Fitting a nanobody to a DUF397 protein

A surface that mixes oily side chains with polar loops poses a double problem. A binder has to cover the nonpolar groups closely enough to exclude water, yet give hydrogen-bonding partners to the polar groups it buries along the way. The surface here belonged to a DUF397 domain-containing protein from Kitasatospora, and the binder was a nanobody. All structures and outcomes were computed, so the verdicts describe the quality of a predicted interface and none was tested by experiment.

Target sequence, possibly a single domain: MPTQIPAPGTDRATWHKARASSGTGGCVEVADFGDLVAVRDSKDLQRPPHLYPRNAWRDFTSRLRALGAVPFTTGQIQVTITADGTIALHDLIHHMAPHHYTAFEWDCFLDGVRSLEPELACA

Starting nanobody: QVQLVESGGGLVQSGDSLRLSCTASGRPFFLYNMGWYRQAPGKRRELVADISVYGTTNYADSVKGRFTISRDNTKDTVYLQMNSLKPEDTAVYYCNAEDVATKENYWGKGTQVTVSS

Computed backbone of the complex, before any changes:
Amino acid sequence: MPTQIPAPGTDRATWHKARASSGTGGCVEVADFGDLVAVRDSKDLQRPPHLYPRNAWRDFTSRLRALGAVPFTTGQIQVTITADGTIALHDLIHHMAPHHYTAFEWDCFLDGVRSLEPELACA
Amino acid sequence: QVQLVESGGGLVQSGDSLRLSCTASGRPFFLYNMGWYRQAPGKRRELVADISVYGTTNYADSVKGRFTISRDNTKDTVYLQMNSLKPEDTAVYYCNAEDVATKENYWGKGTQVTVSS
């Protein structure tokens, strides 16, 4: 087991994205902190990550996998389609700014969820 | 783990403004509830202001309307803007970080603020 600790003063979360997500533009990124899961938009790092209970995120990704489509709500997590076709991810409990993803970015994430990439569900 | 370094303290006149900064290092800053506490000579340490990971703020009654807490997650820094300072604000001001995933608390060494009349 590695003993290396990330350098101080930097974001040392291990962020995961779907394998289908390319290195241009943005993507859904997920980091596992045990009882909490952080979710961000890699193209907008000024926006704070959402922090969800692990169970809430697991239930959301399970529902997303079962439905294969948006919009829907699972507990505190809501995903919507905006008027311009972007996908908005909302934390209904906290007044955090929603994350906005292009349809392409979201489709890449959905592909990872459908392919059961384990880091995305944090199950 | 995390280290907290306060700066911005000093000697000012009553009515002046002062801005405190606290820079955190260690685990990702977005996991920390951040706070400012102060301790005057002969008194217990008391909460001045805090700001949660979600941006929710809370203030002691004695500083409401005069002090503003804010955070910048890109600089790993929490700020305390102190306006309309009074001699009773004289204290050592301490930065606190609470890791919301582990519930561990970390403290800075403090920065002196002295407000003369």

Numbering runs sequentially along each chain, without an antibody scheme. In the starting model, the binder's CDR1 loop placed P28 against target R12, A13 and F33, and L31 against F33, while F30 lay among target W15, F33, A38, P49 and L51. In CDR2, V53 rested on target L51, and Y54 met L51, H94 and M96 and hydrogen-bonded to the L51 backbone. Framework residue T74 touched target Q46. Each round altered the baseline, meaning the best design so far, and was compared with it.

Round 1. L31E+Y54F was far inferior to the baseline by the score, and no reliable complex was predicted. Binder L31 had covered the ring of target F33, a poor neighbour for a carboxylate. Phenylalanine at 54 kept an aromatic ring for target L51, H94 and M96 but lacked the hydroxyl, a possible donor to the L51 backbone. Either change could have been responsible.

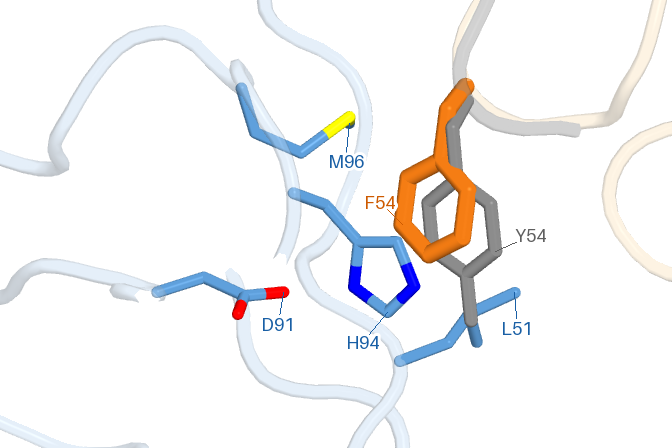
Y54F laid onto the earlier pose near target L51, H94 and M96, with the old side chain gray, the new one orange and target residues blue. Only one of the repeated predictions is pictured each time, with dashes for its possible hydrogen bonds; some don't hold up in repeat predictions, and the text doesn't count them.

Round 2. Y54W+A101I scored about level with the baseline, which was kept. Binder W54 covered the same target residues as tyrosine, L51, H94 and M96, but hydrogen-bonded to H94 instead of the L51 backbone. In CDR3, A101 had only grazed target F33, whereas isoleucine lay against both F33 and L36. Both larger side chains were apparently accommodated, although the added contact brought no net gain.

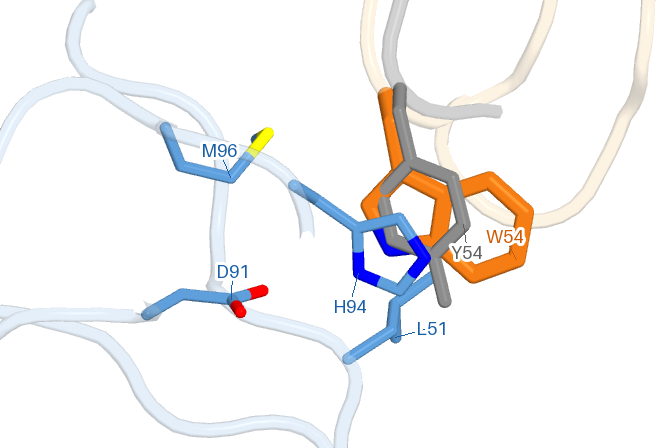
Y54W beside target L51, D91, H94 and M96.

Round 3. P28K+V53L proved far inferior by the score. Binder P28 had sat against target R12, A13 and F33, and V53 against L51, but the variant had no dependable placement. Lysine may have loosened CDR1 or brought positive charge too near target R12, and leucine may have crowded L51.

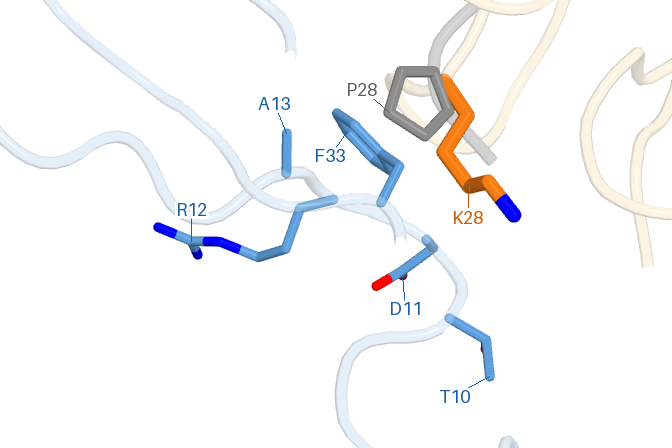
P28K with target R12, A13 and F33.

Round 4. With F30D+V100T, the design was far inferior by the score and could not be docked convincingly. Binder F30 had occupied the hydrophobic patch formed by target W15, F33, A38, P49 and L51. Aspartate would cover less of it and shed water with no compensating charge nearby. That seemed the likelier cause, since CDR3 residue V100 had only brushed target L36.

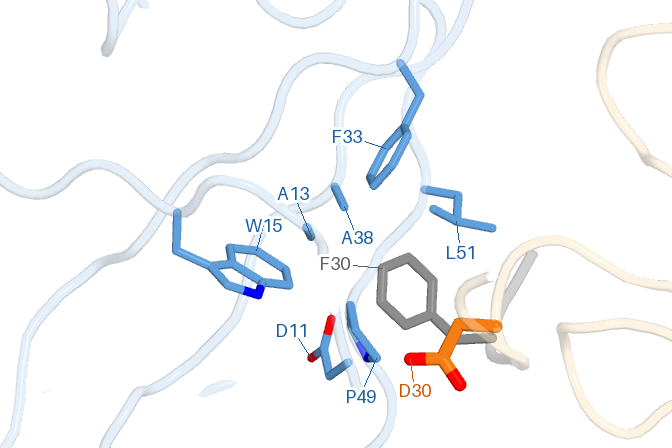
F30D laid onto the earlier pose among target W15, F33, A38, P49 and L51.

Round 5. F30L+V53A also came out far inferior, with no trustworthy binding geometry. Both substitutions stayed nonpolar, but both shrank binder side chains that had touched target L51, and leucine lacked a flat ring to set against target W15 and F33. This suggested that size and shape mattered as well as hydrophobicity.

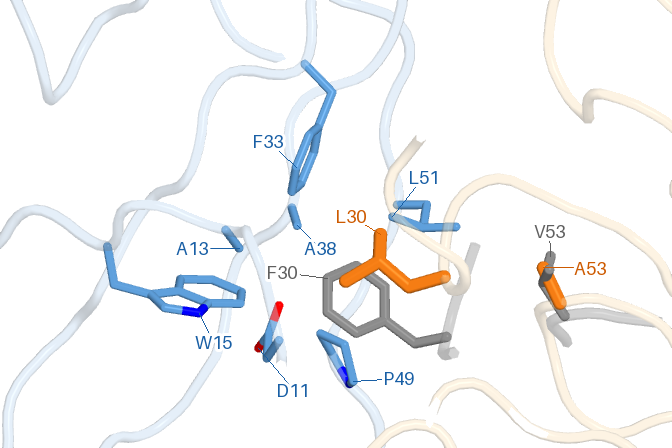
F30L and V53A around target W15, F33, P49 and L51.

Round 6. F30L+Y54R was judged far inferior by the score. The pair removed the binder rings from both the target W15 patch and the surface of L51, H94 and M96, and no credible complex remained. Arginine can donate hydrogen bonds, but its flexible, charged side chain was probably a poor replacement for tyrosine against leucine and methionine.

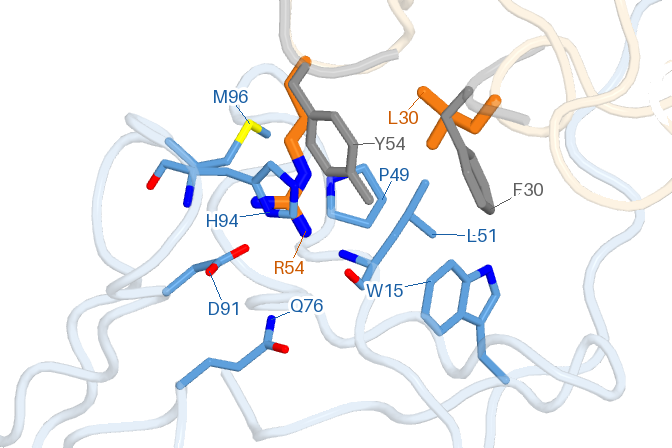
F30L and Y54R laid onto the earlier pose near target W15, L51, H94 and M96.

Round 7. G26R+Y54R gave a far inferior design whose position on the target was uncertain. Binder G26, in CDR1, had made only glancing contact with target G9. Y54R had now fared badly with F30 intact, which strengthened the case against it, though replacing glycine could also have disturbed the loop.

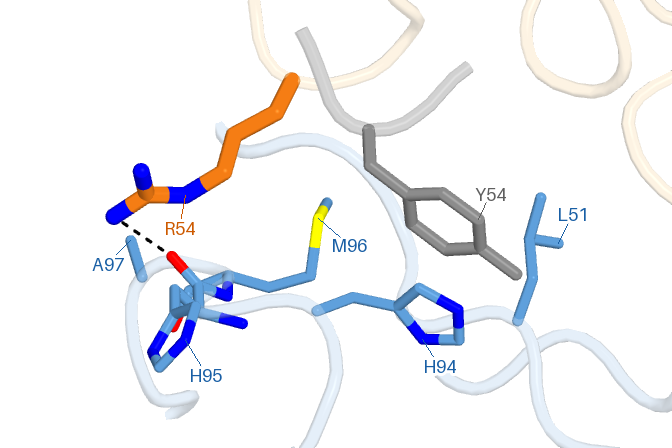
Y54R near target L51, H94, H95 and M96.

Round 8. P28W+A101V was superior by the score and became the baseline. Where proline had met target R12, A13 and F33, binder W28 spread across T10, A13, T14, W15 and F33 and hydrogen-bonded to T10, including its backbone. An indole offers both a broad nonpolar face and an NH donor, which plausibly suited this border between polar loop and aromatic patch. Binder V101 lay against target T10, whereas alanine had grazed F33. The nanobody also shifted, so that its R27 bonded to the target A13 backbone and its L31 reached L51. The gain belonged to the pair and the new pose together.

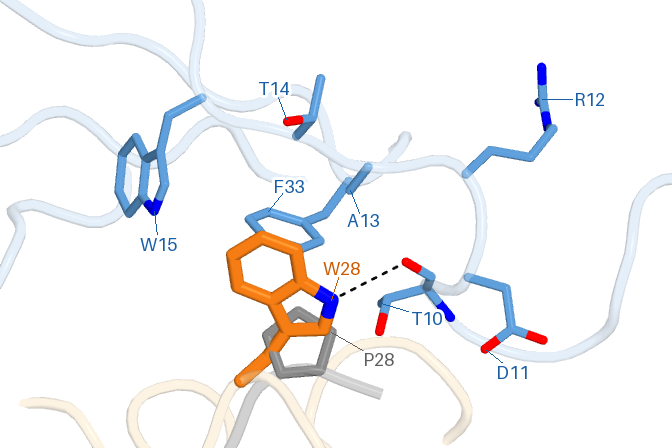
P28W against target T10, A13, T14, W15 and F33.

Round 9. Y54M+T102L was far inferior to this new baseline, and the prediction settled on no reliable pose. Binder Y54 still lay on target L51, H94 and M96 in the baseline, now without its backbone bond. Methionine offered nonpolar bulk but no rigid ring, while leucine in CDR3 may have been too large where T102 had met target G9.

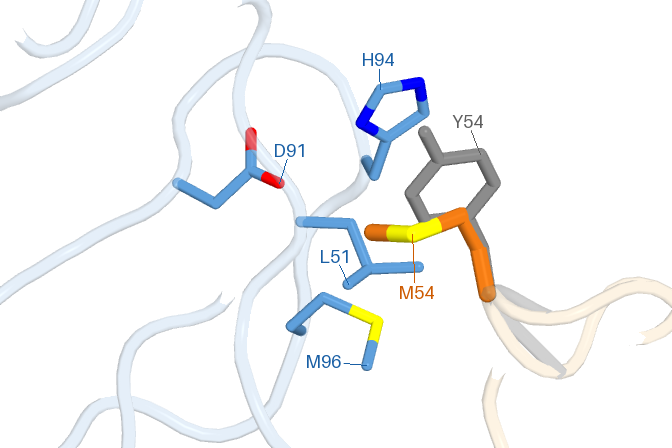
Y54M laid onto the earlier pose beside target L51, H94 and M96.

Round 10. By the score, W28P+T56K was inferior. Binder P28 returned to target R12, A13 and F33, giving up the hydrogen bonds to T10. The pose moved, and the binder also lost the R27 bond to the A13 backbone and the V101 contact with T10. Neither threonine nor lysine at CDR2 position 56 touched the target consistently, so the decline probably came from removing tryptophan.

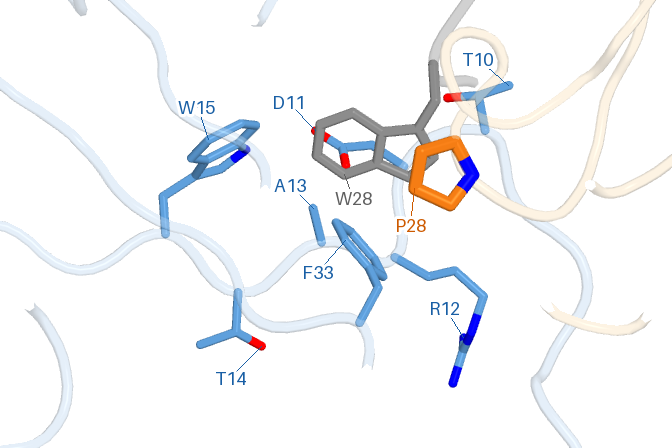
W28P with target T10, R12, A13, W15 and F33.

Round 11. W28M+V101Q ranked far inferior and yielded no convincing complex. Both original binder residues had contacted target T10. Methionine could reproduce neither the breadth of the indole nor its NH, and glutamine replaced a compact nonpolar group with a longer polar one. Their separate costs could not be told apart.

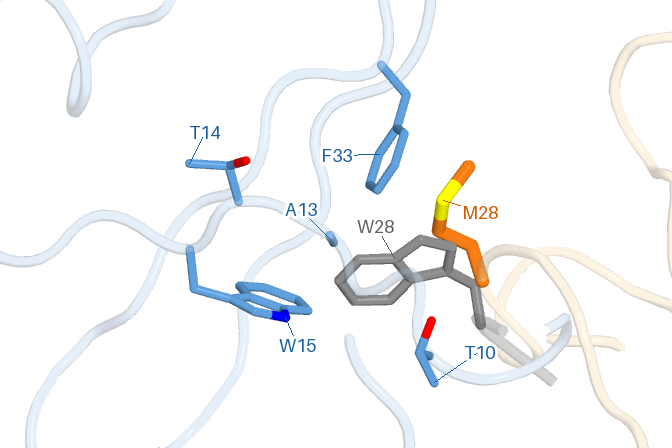
W28M near target T10, A13, T14, W15 and F33.

Round 12. For R27H+V101H the verdict was far inferior by the score. Binder R27 had hydrogen-bonded to the backbone of target D11 and A13, but histidine merely skimmed R12. Binder H101 left target T10 for D35 and L36. In the shifted pose, even the unchanged binder W28 lost its T10 backbone bond and its contact with T14, suggesting that these residues held the target loop cooperatively.

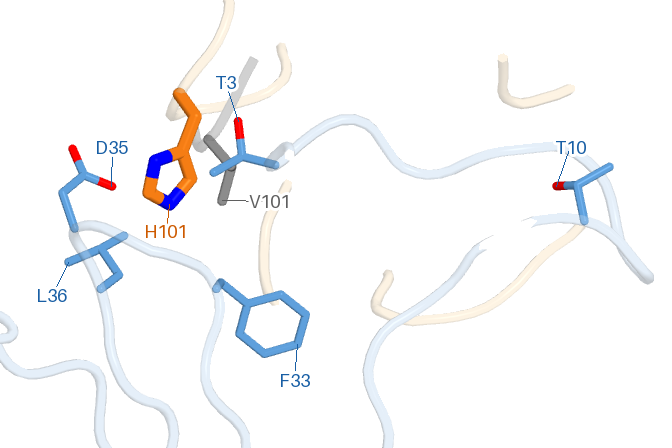
V101H with target T10, F33, D35 and L36.

Round 13. F30R+Y54H was far inferior by the score, without a dependable pose. Arginine put a charge where binder F30 had sat among target W15, F33, A38, P49 and L51. Histidine kept a ring at 54, but a smaller, more polar one for covering target L51 and M96. Both plausibly made burial less favorable.

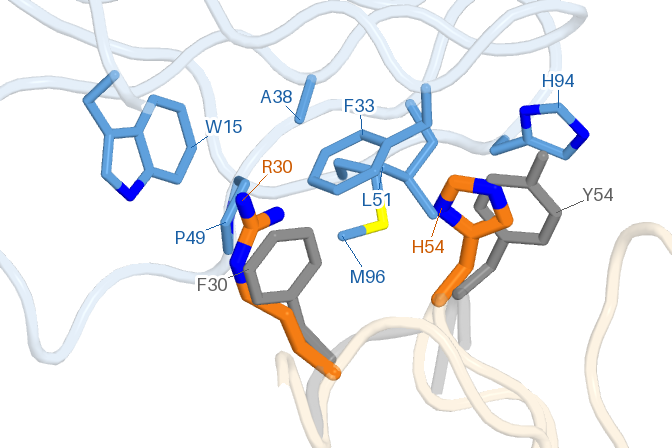
F30R and Y54H laid onto the earlier pose near target W15, F33, L51, H94 and M96.

Round 14. The pair F30W+Y54Q finished far inferior, again with no secure placement. Tryptophan preserved aromatic character at binder position 30 but may have overfilled the space between target W15, P49 and L51. Because glutamine simultaneously removed the ring from target H94 and M96, this was no clean test of tryptophan.

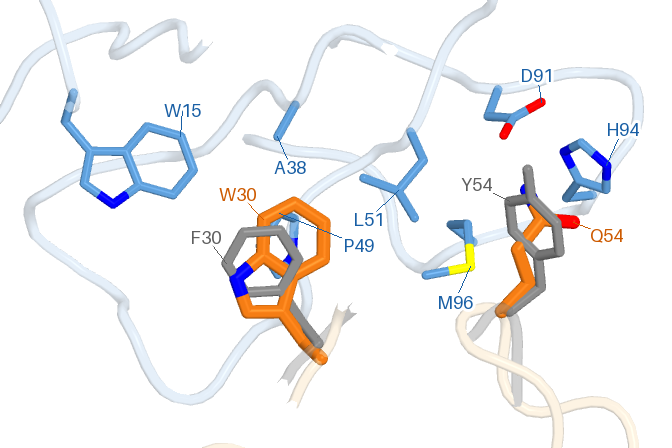
F30W and Y54Q laid onto the earlier pose near target W15, P49, L51, H94 and M96.

Round 15. W28F+Y54R produced a design far inferior by the score, and no credible complex. Phenylalanine at binder position 28 might still have covered target W15 and F33, but its side chain had no donor for T10. Y54R had already featured in poor designs, however, so little could be concluded about phenylalanine itself.

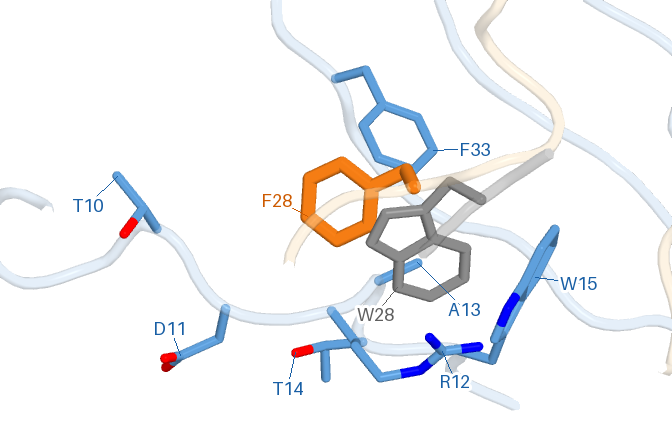
W28F beside target T10, A13, W15 and F33.

Round 16. R27I+V101M scored far inferior, leaving the binding geometry unresolved. Isoleucine has no side-chain donors to maintain the bonds seen between binder R27 and the target D11 and A13 backbone. Methionine was longer and more flexible than the valine that had rested on target T10. Greater hydrophobicity apparently did not suit this polar edge.

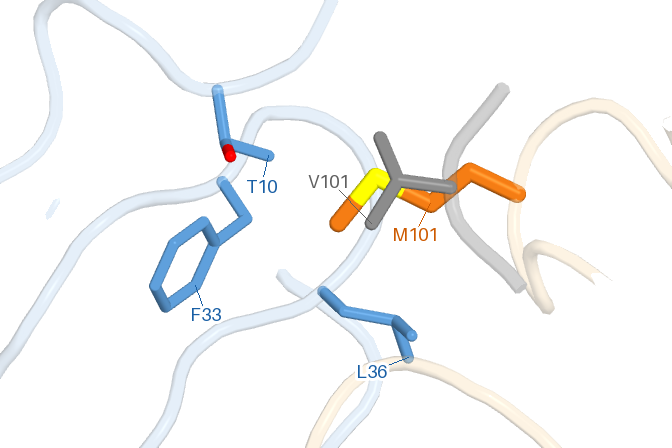
V101M laid onto the earlier pose near target T10, F33 and L36.

Round 17. R27H+F30L was likewise far inferior by the score and lacked a reliable pose. It shortened the binder side chain that had bonded to target D11 and A13 and removed the ring beside target W15 and F33. Each substitution had appeared in an earlier poor design, but neither had been tested alone.

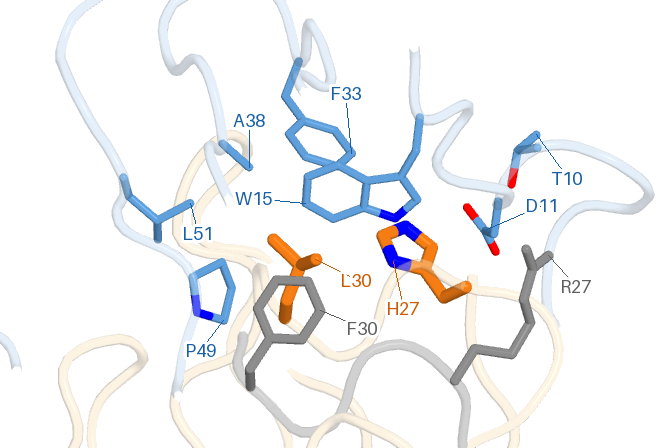
F30L and R27H with target D11, W15, F33, P49 and L51.

Round 18. G55L+T56K emerged superior by the score and replaced the baseline. Neither CDR2 position had contacted the target steadily before. Binder L55 now lay against target M96, a natural pairing of nonpolar side chains, while K56 only brushed H94. Lysine had made no lasting contact in round 10, so leucine was the likelier source of the gain, though it was never isolated.

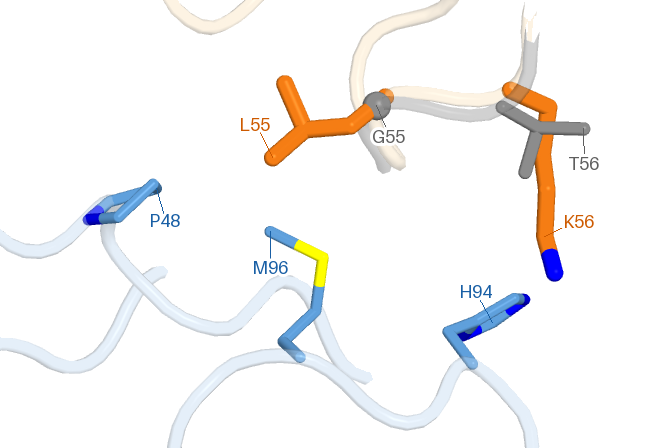
G55L and T56K near target P48, H94 and M96.

Round 19. W28M+F30I was far inferior by the score, and the baseline stood. Binder M28 touched only target D11 and F33, abandoning T10, A13, T14 and W15. Binder I30 kept target W15, F33 and P49 but no longer reached A38 or L51. The binder's R27 bond to the A13 backbone also disappeared, and a new hydrogen bond from its T74 to target Q46 did not compensate. The smaller side chains seemed unable to span what the rings had covered.

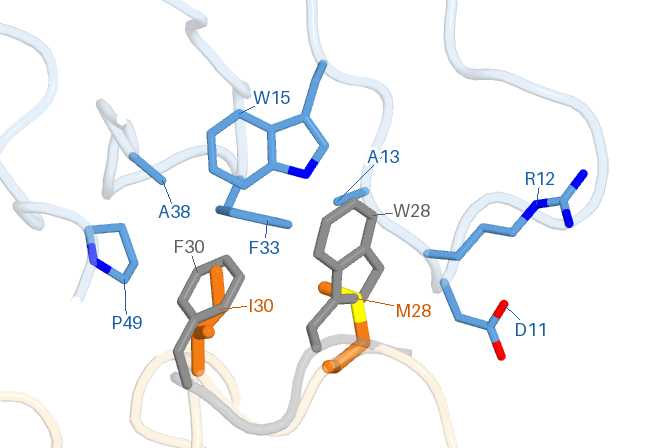
W28M and F30I with target D11, W15, F33, A38 and P49.

The best design was the one from round 18, carrying P28W+A101V and G55L+T56K. It was far superior to the start by the score, and its interface was predicted with confidence.

Final nanobody: QVQLVESGGGLVQSGDSLRLSCTASGRWFFLYNMGWYRQAPGKRRELVADISVYLKTNYADSVKGRFTISRDNTKDTVYLQMNSLKPEDTAVYYCNAEDVVTKENYWGKGTQVTVSS

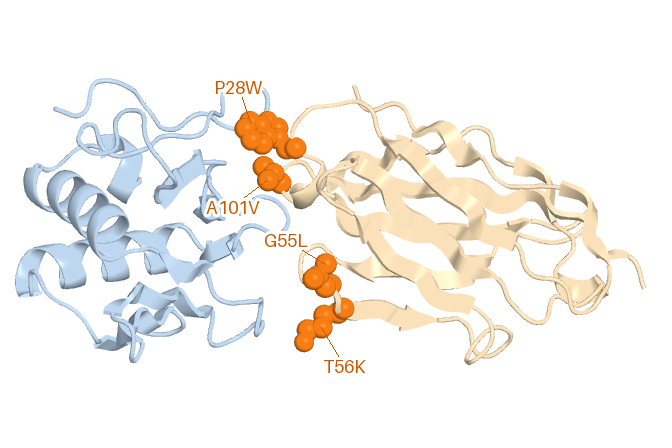
The whole final complex, with the target pale blue, the binder pale orange and side chains that differ from the start as orange spheres.

The predictions favored an interface centred on CDR1. Binder position 30 was best served by phenylalanine in the hydrophobic patch of target W15, F33, A38, P49 and L51, flanked by nonpolar L31 and V53. Position 28 favored tryptophan, which linked that patch to hydrogen bonding at target T10. Along the same target loop, binder R27 bonded to the A13 backbone and a compact valine at 101 rested on T10.

In CDR2, the predictions favored a large aromatic side chain with a polar group at binder position 54, against target L51 and H94. Tyrosine was retained, and tryptophan appeared tolerable in the starting pose. Leucine at 55 covered target M96, with lysine at 56 on the periphery.

The changes to avoid, on the same computed evidence, were charges on the hydrophobic patch, smaller or flexible replacements for the rings at binder positions 28, 30 and 54, and loss of arginine at 27. Since substitutions always came in pairs, these preferences remained inferences about what would bind.